# Side-chain recognition in a minibinder against a streptococcal phage protein

The target is a phage protein from Streptococcus.

Target sequence: MAINRVYVDPVKVLGNEIYVSSFEEVTGRQGDKPYYIYEIDSPKERSAFLIIDRVRTAPRINRLSKVKAFTGFSIESRDFTCGGKEYHDRVFVADGFEVE

Starting minibinder sequence: SKAAMRNLYRRLLFIARMDSRIKREFAEELENARREVDAQPEDDEEEEVTITVPGVDAESSHEYLLLIFKQVMQALKEVIERHRAKNQ

Predicted structure:
Amino acid sequence: MAINRVYVDPVKVLGNEIYVSSFEEVTGRQGDKPYYIYEIDSPKERSAFLIIDRVRTAPRINRLSKVKAFTGFSIESRDFTCGGKEYHDRVFVADGFEVE
Amino acid sequence: SKAAMRNLYRRLLFIARMDSRIKREFAEELENARREVDAQPEDDEEEEVTITVPGVDAESSHEYLLLIFKQVMQALKEVIERHRAKNQ
């Protein structure tokens, strides 16, 4: 499997008003690390997916929260499962983020 | 590897969906890239490609997305050339 990472500046891509909501931990199959999916919104991209899969822990989000900063923000395209549905979609990926 | 080519091409499409001007201006280049990737033989190679595009290099979102697009396109061309060299 090819690993392609395109690290970009999230503010330049999405703007200054990036919000995150909903949080789902998706358990991998046999022995795989879990990954974490969030829904993000910004003036430039509505209801996009953010995946955290390069670290063992991820921020827990209970309410719509404004993102203060990201670590390792990249653009990717992935196959993933969220809410019991399968997606083949564009995603943003990060190592983590902080909320206000 | 062909998997890397597909992944890089999908990022070009992602960027083009975010910026309709890029989509319009590079439509022919995108179609050419699709055909070229589709023409490459399959392989089992695993290849890691990393691109970093600093935000300080652009003054607007469009200019930044265009910079990203051009760097991803160049990376795709390089992966294709490496793949061709292996499979000549």

Every structure and every effect on binding described here is computed rather than measured.

## Trial 1

Due to L8→V, I51→Q and Y64→H, the predicted interaction is severely undermined. In the template (the best design so far, here the starting one), L8 of the first helix rests on target N4. I51, in the binder's strand, makes backbone hydrogen bonds to target R5 and Y7 and lays its side chain against V6. Y64, in the third helix, touches target V8, D9, K12 and V13. The variant has no reliable docking, so the cause cannot be traced to one change.

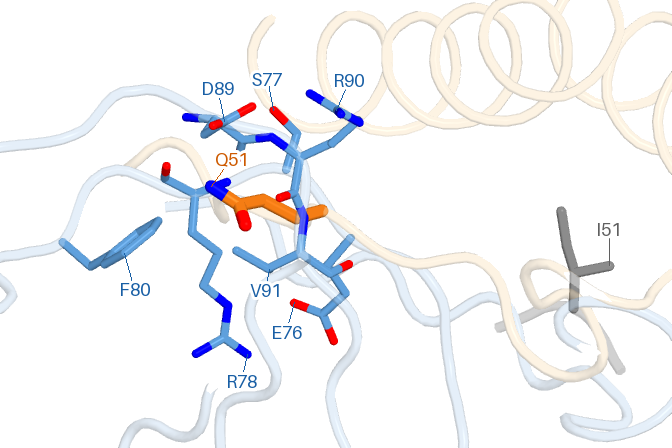
I51→Q, overlaid on the template's pose, with target E76, S77, R78 and R90; in close-ups the old side chain is gray, the new one orange and the target blue. These views use one predicted model apiece and draw its polar contacts as dashes; the text follows the consensus of the predictions, so the two can differ.

## Trial 2

Three changes are made to the binder: N7→Y, I51→W and T52→V. The predicted outcome is a steep decline in binding. Binder N7 had hydrogen-bonded to the backbone of target A2, and T52 had leaned on target Y7. Tryptophan may be too bulky for the place beside target V6, though the model gives no trustworthy complex in which to check.

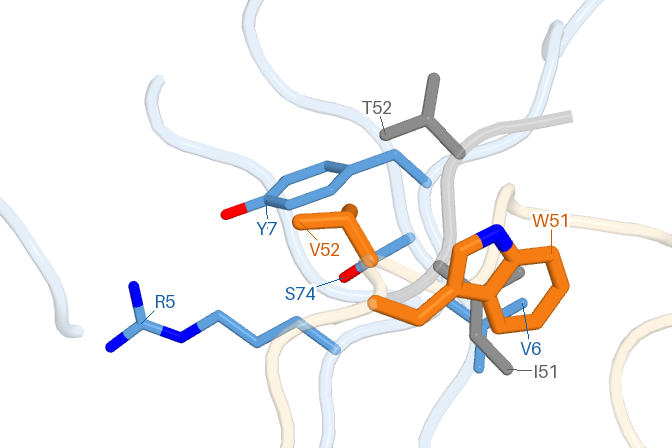
I51→W and T52→V, overlaid on the template's pose, with target R5, V6 and Y7.

## Trial 3

Outcome of E48→S and I51→L: the modelled complex is greatly destabilized, and its arrangement becomes uncertain. Both positions lie in the binder's strand, where E48 had touched target I3. Leucine is as hydrophobic as isoleucine but lacks the β-branch that favors strands. Shape may therefore matter at 51, although serine at 48 could also be responsible.

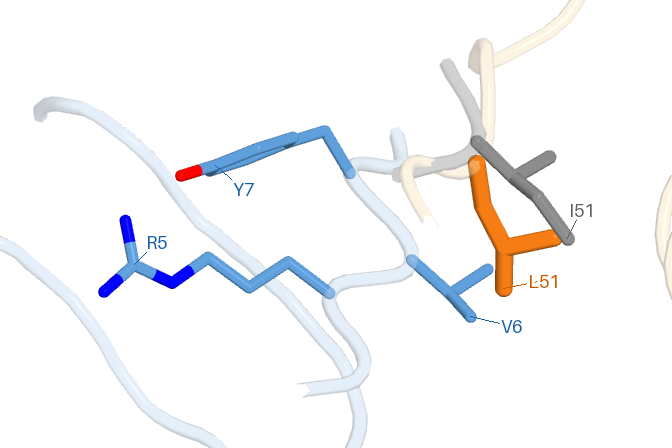
I51→L, overlaid on the template's pose, with target R5, V6 and Y7.

## Trial 4

In terms of predicted binding, R11→D with I51→F and Y64→K is a long step backward from the template. R11, in the first helix, had formed a salt bridge with target E76, and aspartate would put like charges together there. The other changes disturb the contacts with target V6 and V8. No dependable binding mode remains to separate these effects.

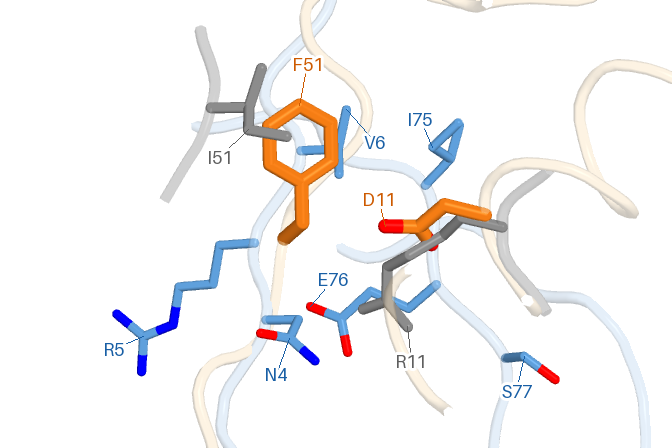
R11→D and I51→F, overlaid on the template's pose, with target N4, V6, I75 and E76.

## Trial 5

Judged against the template, the A4→G, V49→T, I68→L variant's predicted hold is far looser. Binder A4 had made a backbone hydrogen bond to target N4, V49 had paired with target I3 and R5, and I68 had met target V8. Threonine adds polarity to the strand and leucine reshapes a hydrophobic contact, but with the docking unresolved, either explanation is conjecture.

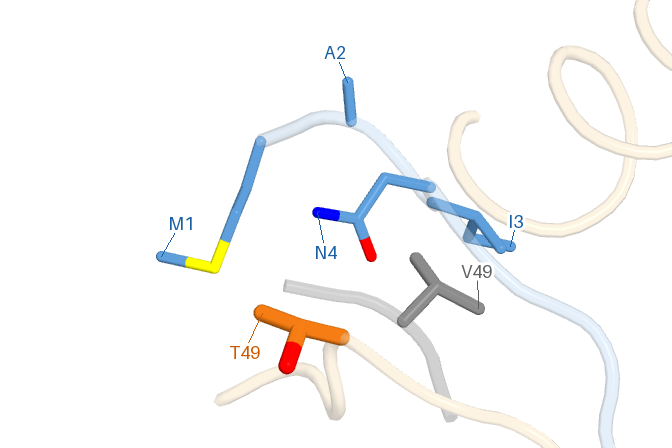
V49→T with target M1, A2, I3 and N4.

## Trial 6

Due to I15→T and Y64→H, the modelled interaction is badly weakened, leaving no credible placement. Binder I15 had touched target I75. Y64 had combined broad ring contact with a hydrogen bond to the backbone of target D9. The shorter, more polar histidine probably cannot do both jobs, although its effect is not isolated.

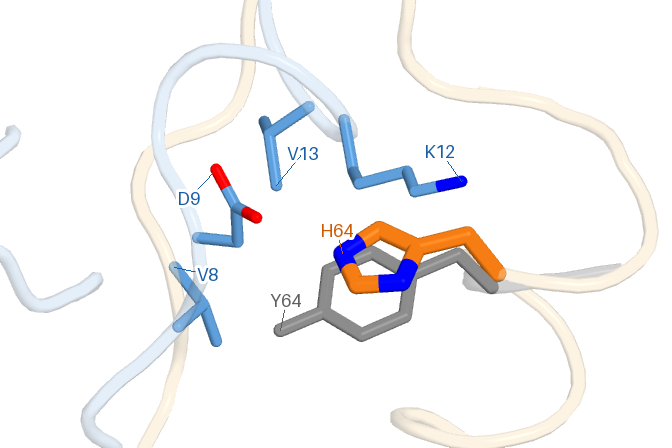
Y64→H, overlaid on the template's pose, with target V8, D9, K12 and V13.

## Trial 7

The binder receives L8→Y, E48→M and I51→F. The expected outcome is a sharp fall in binding. Aromatic rings replace the aliphatic groups beside target N4 and V6, and methionine replaces the glutamate beside target I3. The complex cannot be modelled with confidence, as with every replacement of I51 so far, which suggests a particular need for isoleucine.

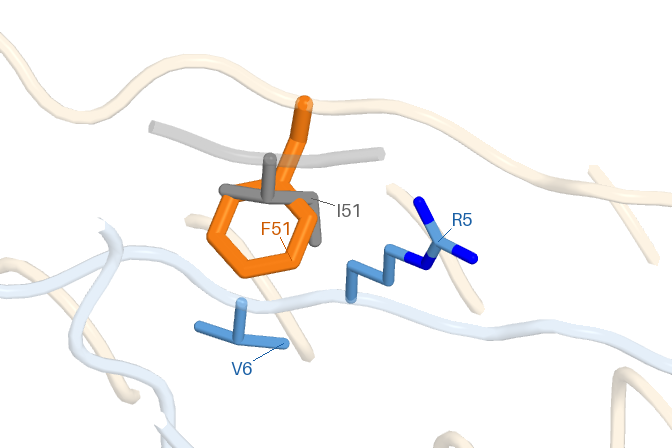
I51→F, overlaid on the template's pose, with target R5 and V6.

## Trial 8

Outcome of R11→I and I15→V: the predicted complex is greatly stabilized, and this variant becomes the template. Position 11 gives up its salt bridge to target E76 and its hydrogen bonds to the backbone of N4 and I75. Isoleucine instead nestles against target V6, I75 and E76, while V15 loses touch with I75. Binder N7 gains a hydrogen bond to target S77, and binder R17 a salt bridge to E45.

A compact hydrophobe plausibly suits the patch formed by target V6 and I75 better than a charged group that is costly to bury, though the two changes share the credit.

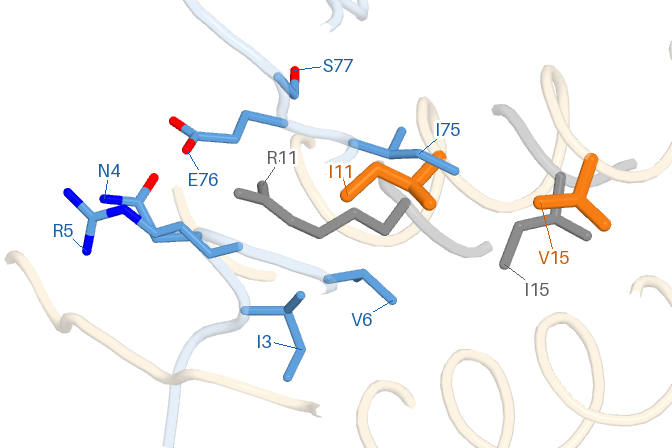
R11→I and I15→V with target N4, V6, I75 and E76.

## Trial 9

In terms of modelled binding, G55→F with Y64→L and R82→W is a major setback. G55, in a binder loop, had only grazed target D9 and K12, and R82 had no lasting contact. Leucine at 64 keeps hydrophobicity but loses the ring and hydroxyl. That loss is a plausible cause, as is crowding at 55, but the docking is too uncertain to say.

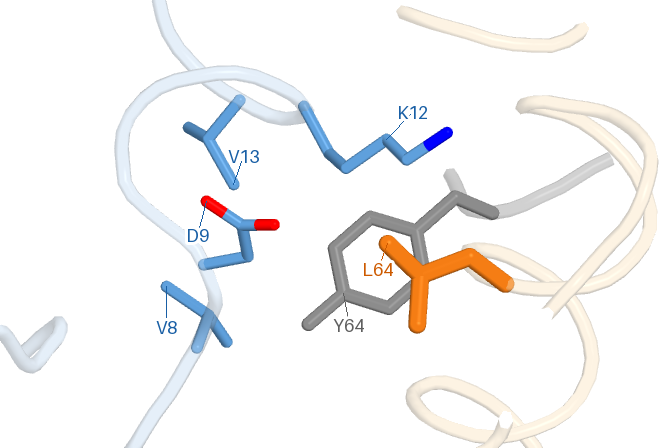
Y64→L with target V8, D9, K12 and V13.

## Trial 10

Judged against the template, the A58→V, E59→S variant's predicted hold is neither firmer nor looser. Binder position 58 loses its backbone hydrogen bond to target K12, and position 59 stays clear of the target with either residue. This part of the loop appears to contribute little. The template is kept.

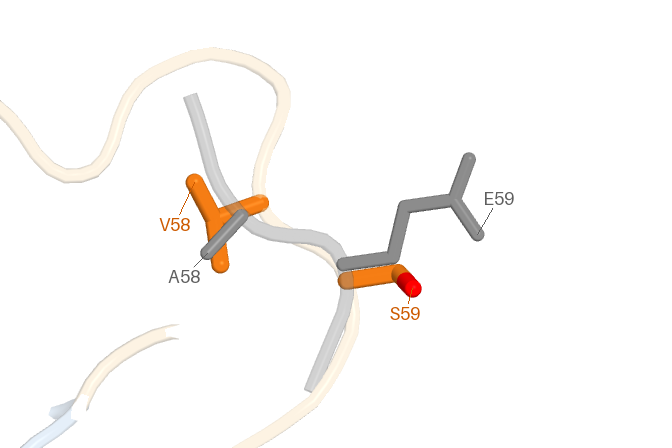
A58→V and E59→S, with no target residue near enough to be drawn.

## Trial 11

Due to M18→L, T52→I and G55→S, the predicted interaction is reinforced, and all three pass into the template. Binder S55 now lies against target D9 and hydrogen-bonds to it, while its backbone bonds to K12. L18 keeps methionine's contact with target K44 but loses V13, and I52 meets target Y7 as threonine did. A small hydroxyl suits an aspartate partner, making serine the likeliest contributor, though it is not tested alone.

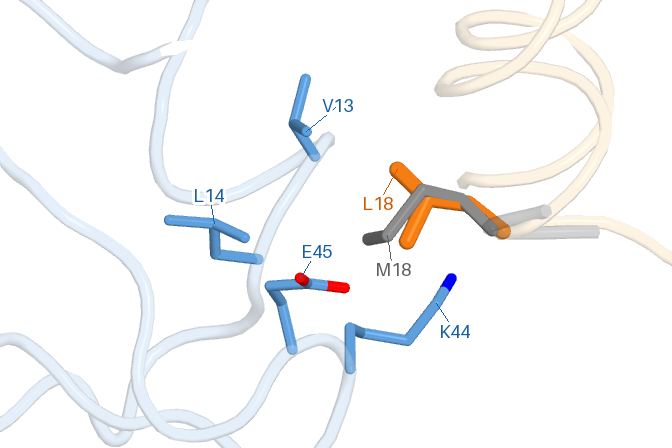
M18→L with target V13, L14, K44 and E45.

## Trial 12

The binder is changed by L8→T, E45→M and Y64→K. The computed outcome is a large decline in binding, with no well-defined complex. The binder's E45, a loop residue, had no regular partner, whereas L8 had touched target N4. Lysine at 64 would replace a broad ring with a flexible positive chain near target K12, a seemingly poor match.

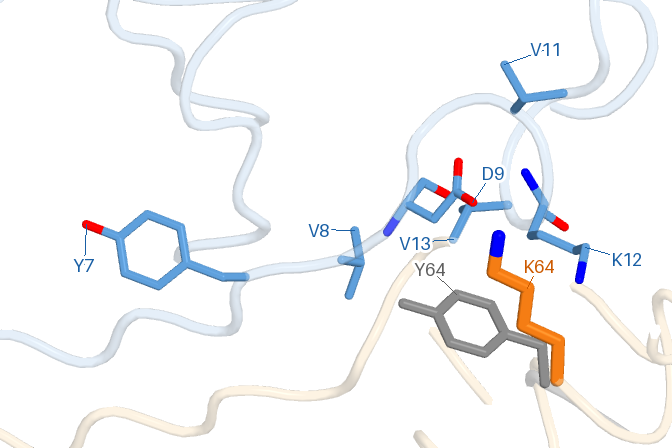
Y64→K, overlaid on the template's pose, with target V8, D9, K12 and V13.

## Trial 13

Outcome of V15→P and I52→T: the predicted complex is about as stable as before, and the template stays. Binder position 15 remains off the target, and threonine at 52 still touches target Y7. Proline usually disrupts helices, so its tolerance here is unexpected, and the contacts do not explain it.

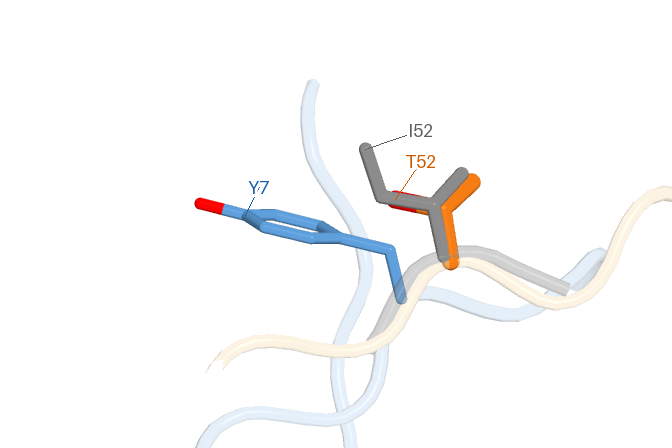
I52→T with target Y7.

## Trial 14

In terms of predicted binding, S55→T with Y64→I falls far behind the template. Binder T55 loses serine's hydrogen bonds to target D9 and K12. I64 retains contact with K12 but gives up V8, V13 and the bond to the D9 backbone, and binder L65 also parts from V13. The grip on this loop and helix of the target largely unravels, consistent with a need for tyrosine's reach, although threonine may share the blame.

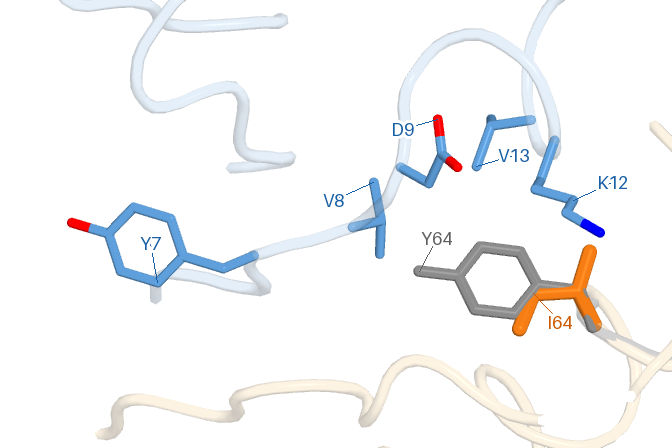
Y64→I with target V8, D9, K12 and V13.

## Trial 15

Judged against the template, the A4→G, I52→K variant's modelled hold is essentially the same, so neither change is kept. Binder position 4 only brushes target A2 and N4 with either residue. Lysine at 52 still lies on target Y7, presumably through its aliphatic stem. Glycine's tolerance here hints that V49→T or I68→L caused the loss in trial 5.

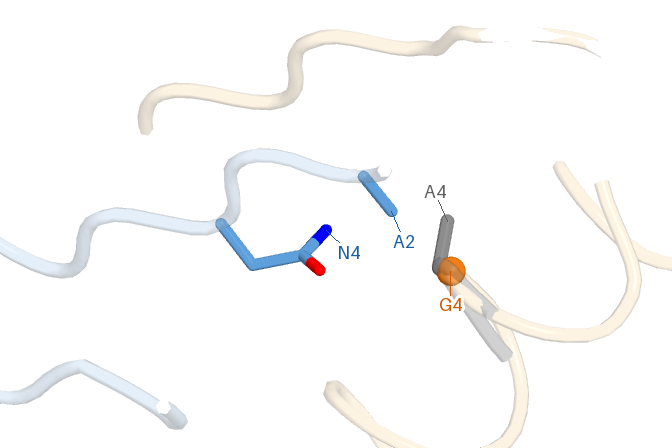
A4→G with target A2 and N4.

## Trial 16

Due to A3→L, F14→A and A58→G, the predicted interaction is neither strengthened nor weakened, and the template stands. F14, in the first helix, had touched target E45, I75, R90 and F92, and alanine keeps only R90. Binder L3 gains contact with target A2, while G58 loses the backbone bond to K12. The ring at 14 seems dispensable, unless the new contacts offset its loss.

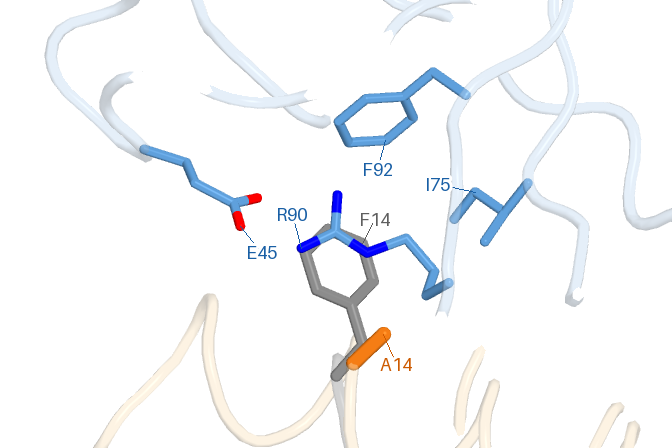
F14→A with target E45, I75, R90 and F92.

## Trial 17

Two changes are made to the binder: F14→G and T50→I. The predicted outcome is an improvement in binding, and both are carried forward. G14 makes a backbone hydrogen bond to target R90, and I50 takes over threonine's contact with target Y7. Binder R10 and R17 gain salt bridges to target D79 and D89, respectively.

Removing the side chain at 14 may let the helix settle closer than even alanine allows. Isoleucine may also suit the tyrosine ring better, so neither change can claim the gain alone.

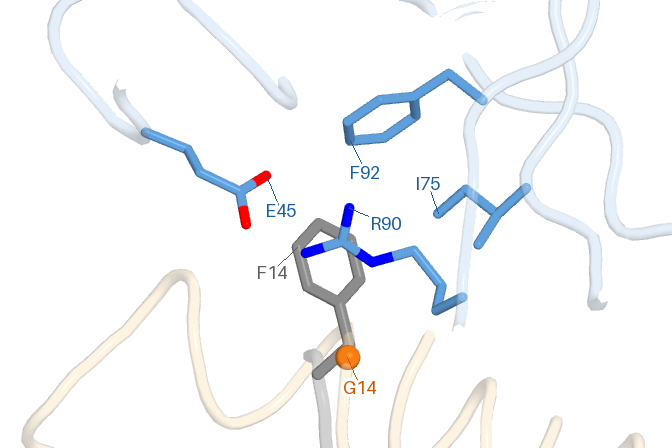
F14→G with target E45, I75, R90 and F92.

## Trial 18

Outcome of Q40→E and I52→T: predicted stability is roughly unchanged, and the template is retained. Binder position 40, in a loop, stays away from the target. Threonine at 52 again preserves contact with target Y7, and although binder I11 parts from target N4, little cost is apparent.

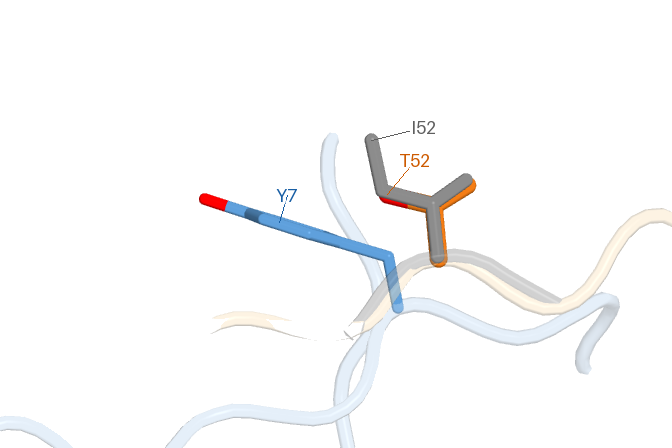
I52→T with target Y7.

## What the target wants from a binder

The best design comes from trial 17 and carries R11→I, F14→G, I15→V, M18→L, T50→I, T52→I and G55→S. Its interface is modelled with confidence, and it is predicted to bind far better than the starting design.

Final sequence: SKAAMRNLYRILLGVARLDSRIKREFAEELENARREVDAQPEDDEEEEVIIIVPSVDAESSHEYLLLIFKQVMQALKEVIERHRAKNQ

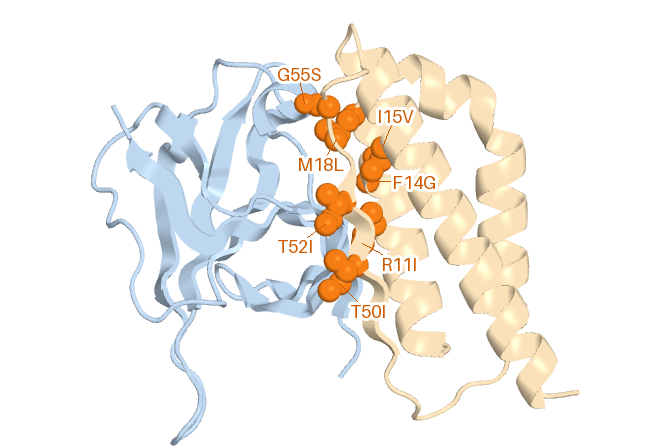
The final complex, with the target pale blue, the binder pale orange and the side chains that differ from the start as orange spheres.

The predictions favor a binder strand whose V49, I51 and V53 pair with the backbone of target I3, R5 and Y7. Binder I11, I51 and V72 gather around target V6, and I68 covers V8. Beside target D9 and K12, the preferred combination is tyrosine at 64, with its ring and hydroxyl, and a small serine at 55. Along the first helix, the favored design has a compact hydrophobe at 11, glycine at 14, and arginines at 10 and 17 that reach target D79 and D89.

Binder positions 4, 52, 58 and 59 appear permissive. The predictions argue against replacing L8, I51 or Y64, even conservatively: every variant that does so fares far worse, though always with other changes present. Aspartate at 11, facing target E76, and residues larger than serine at 55 warrant the same caution.